The target is a NusB/RsmB/TIM44 domain-containing protein from Spiroplasma, and the sequence used here may be one domain of a longer chain. The family takes part of its name from NusB, a bacterial transcription factor.

Target sequence: MTQREIRIDIINLLYRHFVLNNSISQTKQESFDFSQSVRTEEEINKVIQILDHLEQIIADINQNLKPGWVFERLSNYHKAVLVYSVYEIKELHTSRAIVINEALEIVKKYGEDEDYSYLNKVLDQV

The site is a mostly helical surface. Its helices supply Glu5, Asp9, Asn12, Tyr15, Arg16, Val19, Leu20, Gln26, Glu30, Asn76, Tyr77 and Tyr110, and its loops supply Asn22, Asp33, Ser35, Gln36, Ser37 and Glu114. It therefore mixes greasy and aromatic patches with charge of both signs, and Arg16 sits among several acidic residues.

The binder is a small helical protein of 80 residues.

Starting binder sequence: GEDRRRRAVELLRRLFSEFGGISEEEEEEIVEQIEGFSLRQLEELLKLLNAVEESGDPRYYFREVKFLIAMDAEEARRRR

The predicted pose of the binder on its target:
């Protein structure tokens, strides 16, 4: 799988976590479920790292939203994209320019007609 | 799951018929997309559809239902 494909796979798993209100434990179990998809050990480890730090990642996003905005009211797809992107910047140390470009391309292609202009500012500041 | 697939299709058809929001052609396309769903995907869909049924404004959730189905249909095609 390419890096783009890995981002999309993990973003989709995080989307299901948020839209279905799955527990951390349920989402971890989904990452191990080879009957649905075959993930490498490295990809599974990324999912576990994200979920272990999920509260801190959400807090970092909240600190960089506009006054009056809260993570909980963002669209579920934007939540997933932001969580993965912050993880990639902070834990994987992927260049901020690459992460921002990838997040915007993914949201443009899959996020339907939602206003995503704020994502650039959040990711530039985290 | 064939029983879970049947229940998901029945609930989906009833909710979309009662509250509108998609054409008959869109409904049939969505039902076809569900044909390849695994047991987990069907259980997740039922969980979301039950929340839609319990909501006070089910039209708010139609975007999420369509998005989840499209996402999971893509994954199901990879398994075939």
């Amino acid at each position: 799988m390419t890096q783009r494909e890995i981002r999309i796979d993990i973003i989709n798993l995080l989307y299901r976590h948020f839209v279905l209100n799955n527990s951390i434990s349920q989402t971890k179990q989904e990452s191990f479920d080879f009957s649905q998809s075959v993930r490498t050990e490295e990809e599974i480890n990324k999912v576990i790292q994200i979920l272990d730090h999920l509260e801190q990642i959400i807090a970092d996003i909240n600190q960089n939203l506009k006054p009056g905005w809260v993570f909980e009211r963002l669209s579920n797809y934007h939540k997933a994209v932001l969580v993965y992107s912050v993880y990639e910047i902070k834990e994987l140390h992927t260049s901020r320019a690459i992460v921002i470009n990838e997040a915007l391309e993914i949201v443009k292609k899959y996020g339907e007609d939602e206003d995503y202009s704020y994502l650039n500012k959040v990711l530039d500041q985290v | 799951g064939e029983d879970r697939r049947r229940r998901a299709v029945e609930l989906l058809r009833r909710l979309f018929s009662e509250f509108g929001g998609i054409s008959e052609e869109e409904e049939e396309e969505i039902v076809e997309q569900i044909e390849g769903f695994s047991l987990r995907q069907l259980e997740e869909l039922l969980k979301l559809l039950n929340a839609v049924e319990e909501s006070g404004d089910p039209r708010y959730y139609f975007r999420e239902v369509k998005f989840l189905i499209a996402m999971d249909a893509e994954e199901a095609r990879r398994r075939r």

Its third and fourth helices do most of the work. On helix 4, binder Phe67 lay against target Tyr15, Tyr77 and Tyr110, while binder Glu64, Asp72 and Glu75 made polar or charged contacts. On helix 3, binder Arg40 paired with target Glu30, and binder Lys47 hydrogen-bonded with target Asn22.

Both the structures and the verdicts below were computed, not measured: each change was judged by modelling the complex and scoring its interface. Each step made its change on the running best, the most favorable design found up to that point.

### Step 1: Glu44→Phe

With Glu44→Phe, the binder was predicted to form its complex with the target far less readily than the starting design, so the change was dropped. Residue 44 is on helix 3 of the binder. The original Glu44 lay against target Leu20 but also sat near target Glu30, a like charge. Phe removes that clash of charges, yet the model could not place the new ring reliably, so the contacts do not explain the size of the loss.

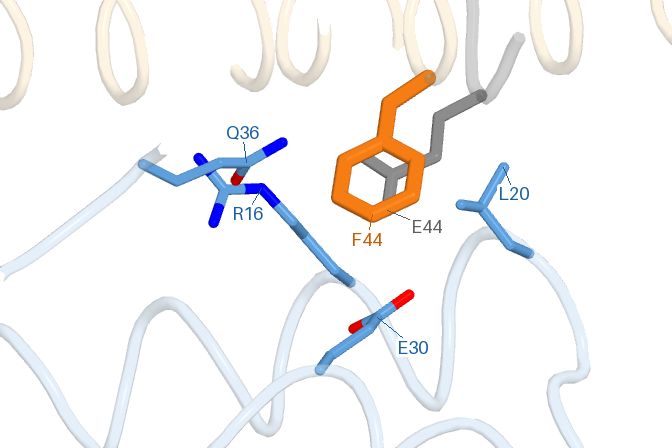
Glu44→Phe in close-up, with the old side chain in gray, the new one in orange, and target Arg16, Leu20, Glu30 and Gln36 in blue. Each close-up shows one of several predicted models, with close polar atoms joined by dashes; only those that persist from model to model count as bonds in the text.

### Step 2: Leu68→Phe

Applied to the starting design, Leu68→Phe was predicted to be strongly detrimental to binding the target, and it was not kept. Leu68, on helix 4 of the binder, rested against target Arg16. Phe is also nonpolar but larger, and no trustworthy position emerged for it. A plausible reason is that the space here suits leucine's size better than a bulky ring.

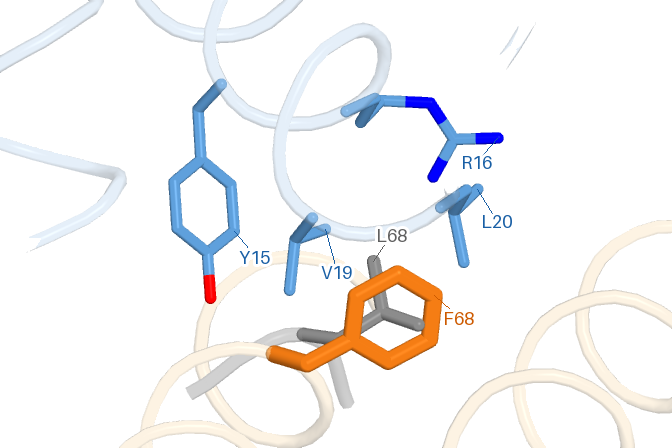
Leu68→Phe, shown with target Tyr15, Arg16, Val19 and Leu20.

### Step 3: Glu75→Ile

The predicted outcome of Glu75→Ile for engagement of the target was a large loss, and the starting design remained the running best. Glu75, on helix 4 of the binder, formed a salt bridge with target Arg16, although it also sat near the like charge of target Asp9. Isoleucine has no charge to offer Arg16, which probably contributed to the loss. Its own placement was too uncertain to interpret.

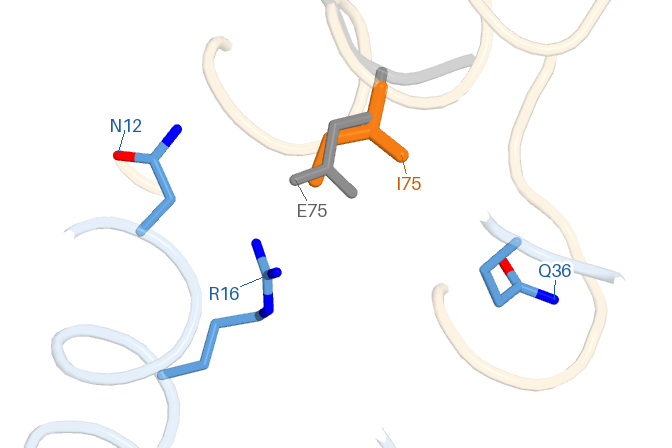
Glu75→Ile, with the variant laid onto the earlier design's pose, beside target Asn12, Arg16 and Gln36.

### Step 4: Phe19→Val

With Phe19→Val, the binder was predicted to form its complex more readily, a plain improvement, and Val19 was carried forward into the running best. Residue 19 is on helix 1 of the binder and had no lasting contact with the target, either as Phe or as Val. The interface contacts therefore do not explain the gain. Any effect would have to be indirect, and the model does not show what it is.

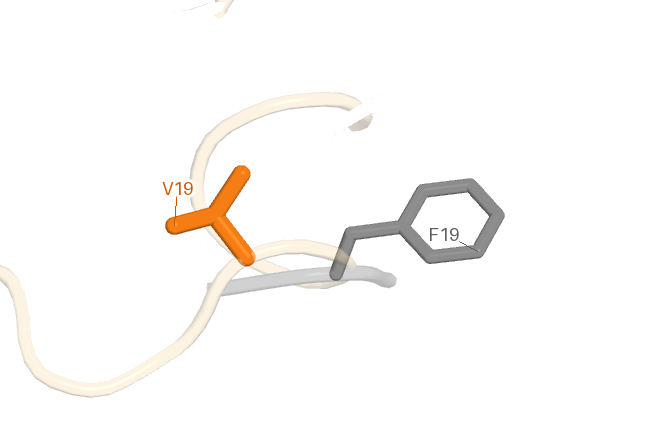
Phe19→Val, where no target residue is close enough to be drawn.

### Step 5: Phe67→Tyr

Phe67→Tyr was predicted to be strongly detrimental to binding the target, so Phe67 stayed. In the running best, binder Phe67 on helix 4 packed against target Tyr15, Tyr77, Tyr110 and Gly111. Tyr67 kept most of that packing but lost Tyr110, and it gained a hydrogen bond with target Glu114. Elsewhere, binder Arg40 lost its salt bridge with target Asp33, and binder Met71 lost its packing on target Arg16. The added hydroxyl perhaps suits this largely aromatic surface poorly, and the new hydrogen bond did not make up for it.

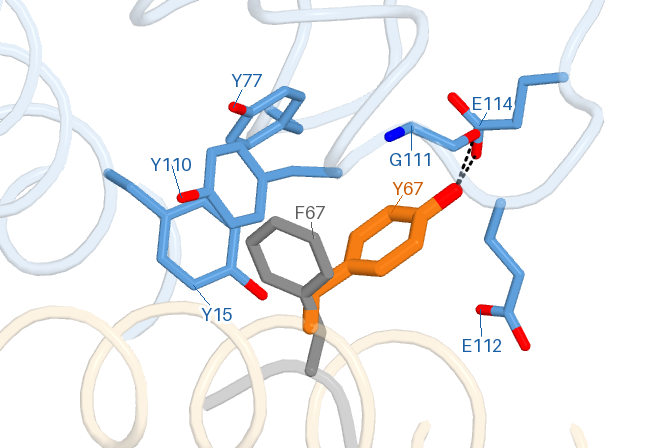
Phe67→Tyr, shown with target Tyr15, Tyr77, Tyr110, Gly111, Glu112 and Glu114.

### Step 6: Ser38→Thr/Arg79→Ala

The predicted outcome of Ser38→Thr/Arg79→Ala for engagement of the target was essentially no change, and the running best was left as it was. Ser38, in a loop of the binder, had hydrogen-bonded with target Gln36; Thr38 packed against that residue instead. Arg79, near the end of helix 4, had only grazed target Gln36 and Ser37, and Ala79 made similarly slight contact with Gln36. Binder Arg40 also lost its packing on target Glu30. The contacts at stake were modest, which fits the level result, but the two changes were not tested apart.

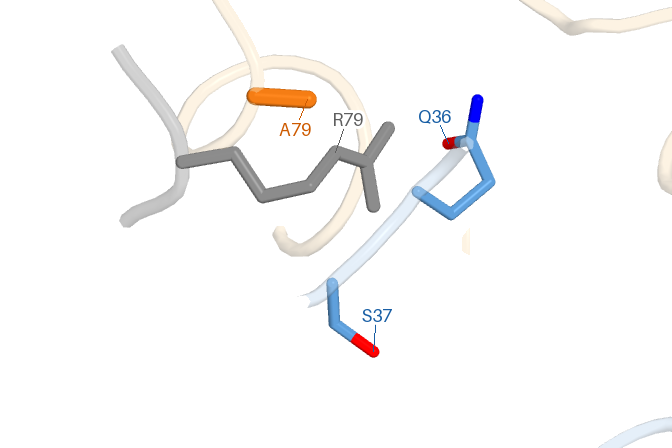
Arg79→Ala, beside target Gln36 and Ser37.

### Step 7: Glu64→Phe

With Glu64→Phe, the binder was predicted to form its complex far less readily than the running best, and the change was discarded. Glu64, on helix 4 of the binder, hydrogen-bonded with target Tyr15 and Asn76 and packed against target Val19. Phenylalanine's side chain cannot replace those hydrogen bonds, which likely accounts for part of the loss. Where the ring itself would sit remained unclear.

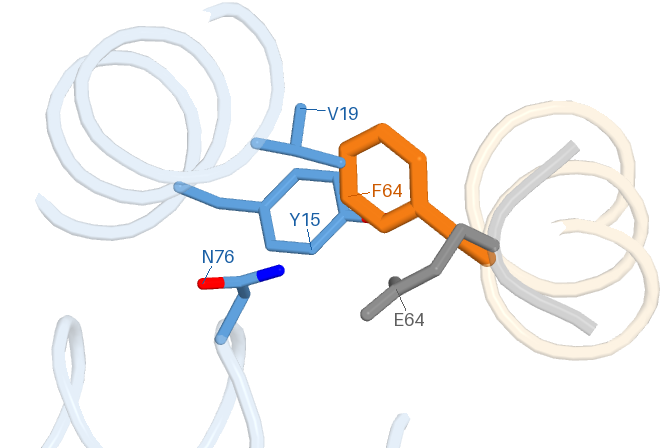
Glu64→Phe, with the variant laid onto the earlier design's pose, near target Tyr15, Val19 and Asn76.

### Step 8: Glu64→His/Phe67→Ile

Together, Glu64→His/Phe67→Ile was predicted to be strongly detrimental to binding the target, so neither change was kept. The pair replaced the hydrogen-bonding Glu64 and, one helical turn along, the Phe67 that packed against target Tyr15, Tyr77, Tyr110 and Gly111. Neither new side chain settled into a dependable position. Histidine can still hydrogen-bond but normally lacks glutamate's negative charge. Because the changes arrived together, the loss cannot be assigned to either one.

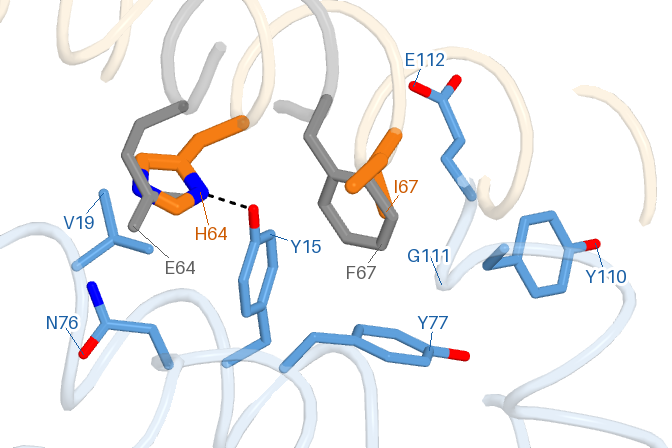
Glu64→His/Phe67→Ile, shown with target Tyr15, Val19, Asn76, Tyr77, Tyr110, Gly111 and Glu112.

### Step 9: Glu75→Arg

The predicted outcome of Glu75→Arg for engagement of the target was a large loss, and Glu75 remained in the running best. There, binder Glu75 paired with target Arg16 and hydrogen-bonded with target Asn12, despite the nearby like charge of target Asp9. Arginine might have been drawn to Asp9, but it also brings a positive charge toward Arg16. Losing the attraction to Arg16 is a likely reason for the result, though the new side chain's position was not reliable.

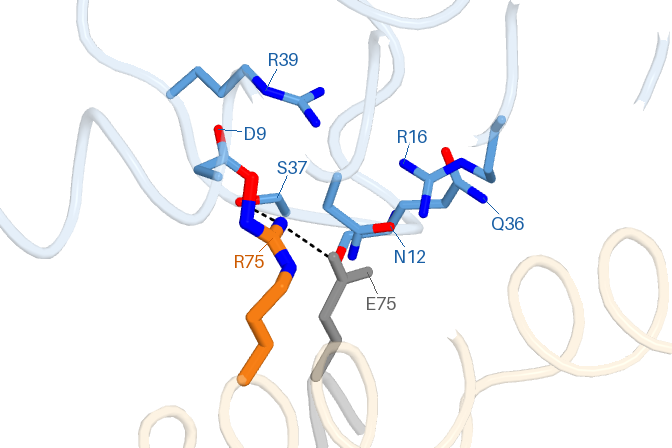
Glu75→Arg, beside target Asp9, Asn12, Arg16, Gln36, Ser37 and Arg39.

### Step 10: Glu74→Met

With Glu74→Met, the binder was predicted to form its complex far less readily, and the running best did not change. Residue 74, on helix 4 of the binder, packed against target Tyr110 both as Glu and as Met. Binder Arg79 even gained a hydrogen bond to the backbone of target Ser35. Nothing in these contacts explains so large a loss.

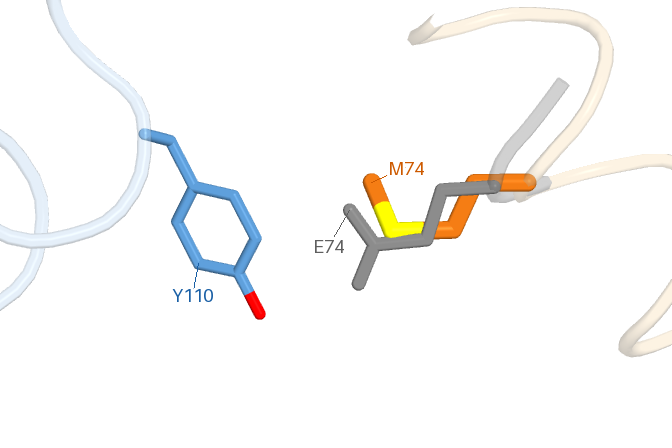
Glu74→Met, shown with target Tyr110.

### Step 11: Arg40→Tyr

Arg40→Tyr was predicted to be neutral for binding the target, so Arg40 was retained. On helix 3 of the binder, Arg40 made salt bridges with target Glu30 and Asp33 and packed against Glu30 and Gln36. Tyr40 gave up both salt bridges but kept the packing and hydrogen-bonded with Glu30. That retained contact may have offset the lost charge pairing.

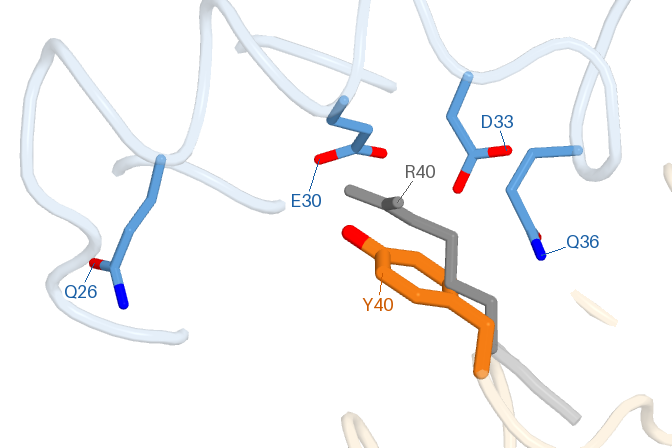
Arg40→Tyr, near target Gln26, Glu30, Asp33 and Gln36.

### Step 12: Glu44→Phe/Met71→Ile

The predicted outcome of Glu44→Phe/Met71→Ile for engagement of the target was a plain improvement, and both changes entered the running best alongside Val19. On helix 3, binder Glu44 had paired with target Arg16 and packed against Leu20, with the like charge of Glu30 close by. Phe44 packed against all three. On helix 4, binder Ile71 kept Met71's packing on target Asn12 and Tyr15 but gave up Arg16. Binder Arg40 also lost its contacts with target Glu30. Broader nonpolar packing by Phe44 may have helped. However, Phe44 alone had fared badly in the starting design, and Ile71 was not tested alone, so the credit belongs to the pair in this background.

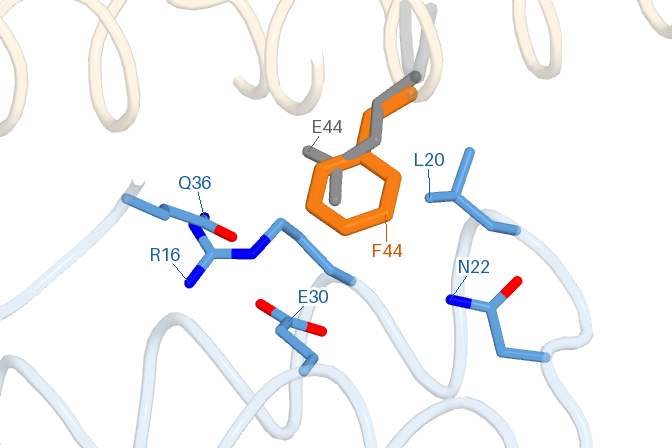
Glu44→Phe, from the paired change, beside target Arg16, Leu20, Asn22, Glu30 and Gln36.

### Step 13: Glu64→Leu

With Glu64→Leu, the binder was predicted to form its complex far less readily than the new running best, and the change was rejected. The side chain of binder Glu64 hydrogen-bonded with target Tyr15 and Asn76 and packed against Val19, while its backbone also hydrogen-bonded with Tyr15. Leucine could still offer nonpolar packing, but not the side-chain hydrogen bonds. Their loss is the likeliest reason, although Leu64 had no well-defined position.

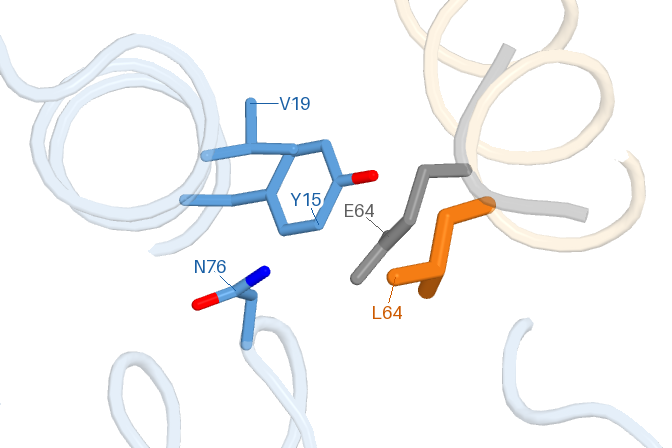
Glu64→Leu, with the variant laid onto the earlier design's pose, near target Tyr15, Val19 and Asn76.

### Step 14: Glu64→Phe/Asp72→Glu

Glu64→Phe/Asp72→Glu was predicted to be strongly detrimental to binding the target, and both original residues stayed. The first change again removed the side chain that hydrogen-bonded with target Tyr15 and Asn76. The second kept the negative charge that Asp72, also on helix 4, offered target Arg16, but on a longer side chain. Neither replacement could be located with assurance. Phe64 had already failed alone, in an earlier background, so it is a reasonable suspect, but the effect of Glu72 remains unknown.

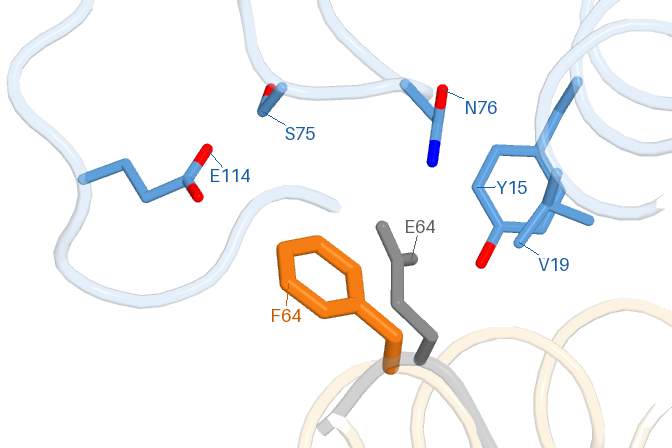
Glu64→Phe, from the paired change, with the variant laid onto the earlier design's pose, beside target Tyr15, Val19, Ser75, Asn76 and Glu114.

### Step 15: Phe67→Ile

The predicted outcome of Phe67→Ile for engagement of the target was a plain improvement, and Ile67 was carried forward. Binder Phe67 had packed against target Tyr15, Tyr77 and Tyr110; Ile67 kept only Tyr15. In exchange, binder Ala70 and Ile71 both came to rest against Tyr110. A smaller nonpolar side chain may let its neighbors share this aromatic surface.

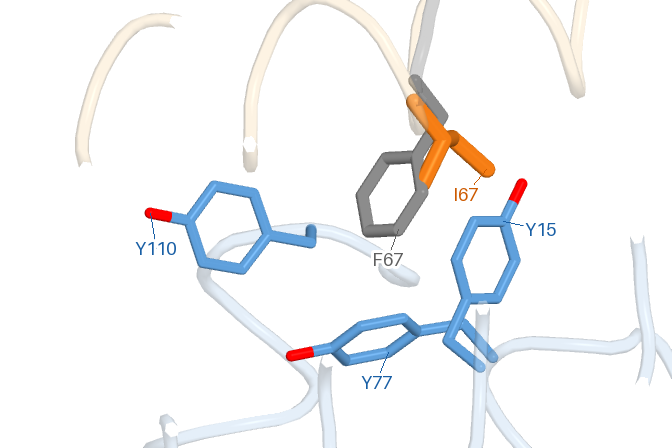
Phe67→Ile, shown with target Tyr15, Tyr77 and Tyr110.

### Step 16: Asp72→Gln

With Asp72→Gln, the binder was predicted to form its complex about as readily as the running best, so Asp72 was kept. Binder Asp72 had a salt bridge with target Arg16, whereas the uncharged Gln72 made only marginal contact there. Binder Ile67 gained packing on target Glu112, while binder Ala70 lost Tyr110. Binder Glu75 also pairs with Arg16 in the running best, which may be why losing one charged partner cost little.

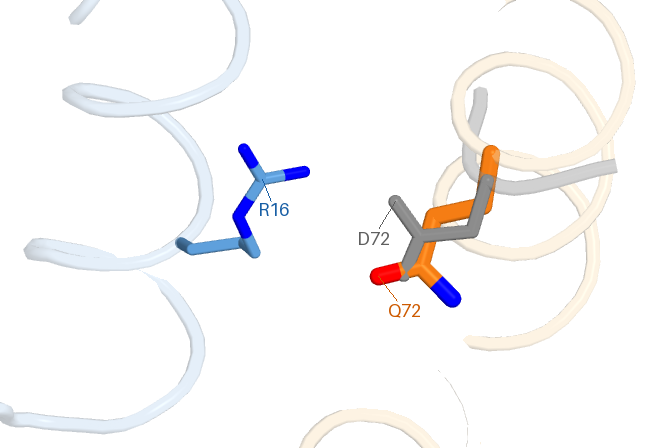
Asp72→Gln, near target Arg16.

### Step 17: Glu64→Asp/Glu75→Met

Glu64→Asp/Glu75→Met was predicted to be strongly detrimental to binding the target, and neither change was adopted. Asp64 kept the negative charge but on a shorter side chain, at a position that had hydrogen-bonded with target Tyr15 and Asn76. Met75 removed the charge that had paired with target Arg16. Either could plausibly hurt, but neither was modelled in a dependable position, and the pair does not show which mattered more.

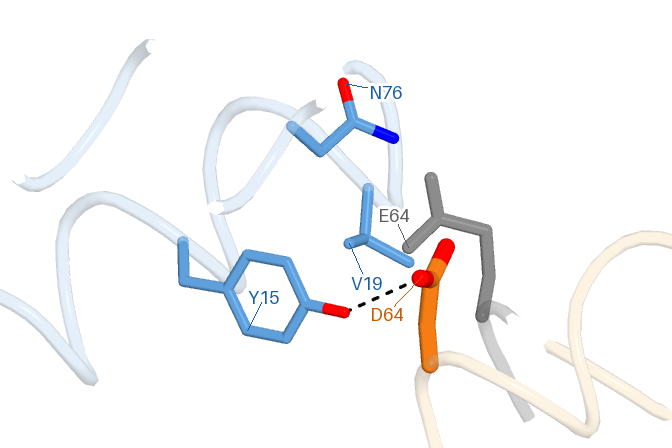
Glu64→Asp, from the paired change, beside target Tyr15, Val19 and Asn76.

### Step 18: Ile71→Val

The predicted outcome of Ile71→Val for engagement of the target was a plain loss, though not a drastic one, and Ile71 stayed. Binder Ile71 packed against target Asn12, Tyr15 and Tyr110. Val71 kept Asn12 and Tyr110 but lost Tyr15, even as binder Arg40 gained packing on target Gln36. Valine is the smaller side chain, and it probably fills this spot less completely.

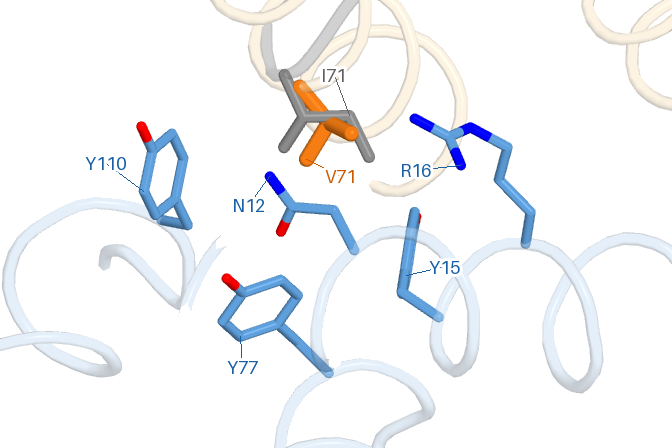
Ile71→Val, shown with target Asn12, Tyr15, Arg16, Tyr77 and Tyr110.

### Step 19: Leu68→Gln

With Leu68→Gln, the binder was predicted to form its complex far less readily, and Leu68 was retained. In the running best, binder Leu68 packed against target Tyr15 and Arg16. Glutamine is similar in size but polar, so it probably suits this packed position less well. The model gave it no firm placement.

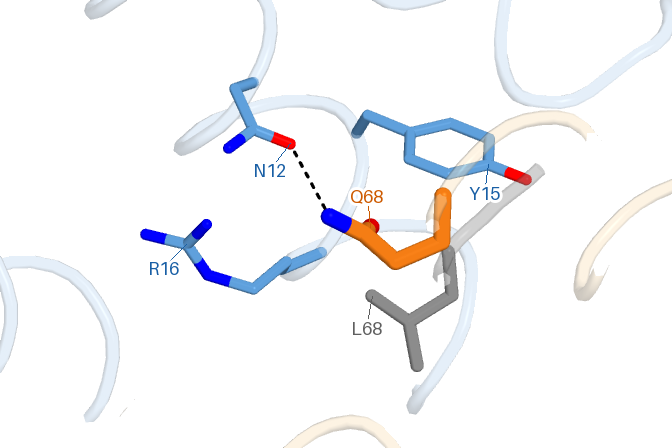
Leu68→Gln, beside target Asn12, Tyr15 and Arg16.

### The overall best

The overall best design was the one reached at step 15. It carries Phe19→Val, Glu44→Phe, Phe67→Ile and Met71→Ile, and it was predicted to bind far better than the starting design.

Final binder sequence: GEDRRRRAVELLRRLFSEVGGISEEEEEEIVEQIEGFSLRQLEFLLKLLNAVEESGDPRYYFREVKILIAIDAEEARRRR

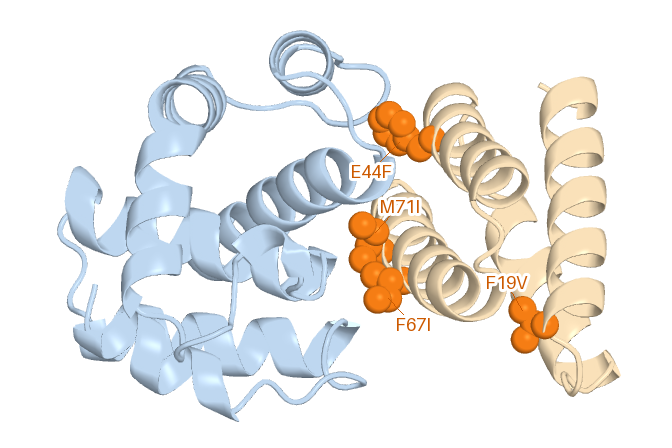
The whole final complex, with the target in pale blue, the binder in pale orange, and the side chains that differ from the start as orange spheres.

### What this target wants from a binder

The predictions favor a fourth helix that alternates hydrogen-bonding or acidic side chains with compact nonpolar ones. Position 64 calls for glutamate, facing target Tyr15 and Asn76: Phe and Leu each failed there alone, and His and Asp failed in pairs. Position 75 also favors glutamate, opposite target Arg16. Ile and Arg both failed there, so avoid losing or reversing that charge, even with target Asp9 nearby.

Between them, position 68 favors leucine, with both a larger ring and a polar replacement predicted to be costly. Position 67 wants a nonpolar side chain against the target's tyrosines. Ile improved on Phe in the later background, while Tyr did poorly in an earlier one. Position 71 favors Ile over Val, but Ile was never compared with Met on its own.

On helix 3, Phe44 can pack across target Arg16, Leu20 and Glu30, but its benefit appeared only together with Ile71 and after Val19 was in place. It is best treated as dependent on its surroundings.

Some positions look more forgiving. Tyr could replace Arg40, and Gln could replace Asp72, with little predicted effect; Ser38 and Arg79 tolerated a joint change. Two results remain unexplained by contacts: the benefit of Val19, away from the interface, and the cost of replacing Glu74. Both are reminders that a list of contacts is only part of what a prediction responds to.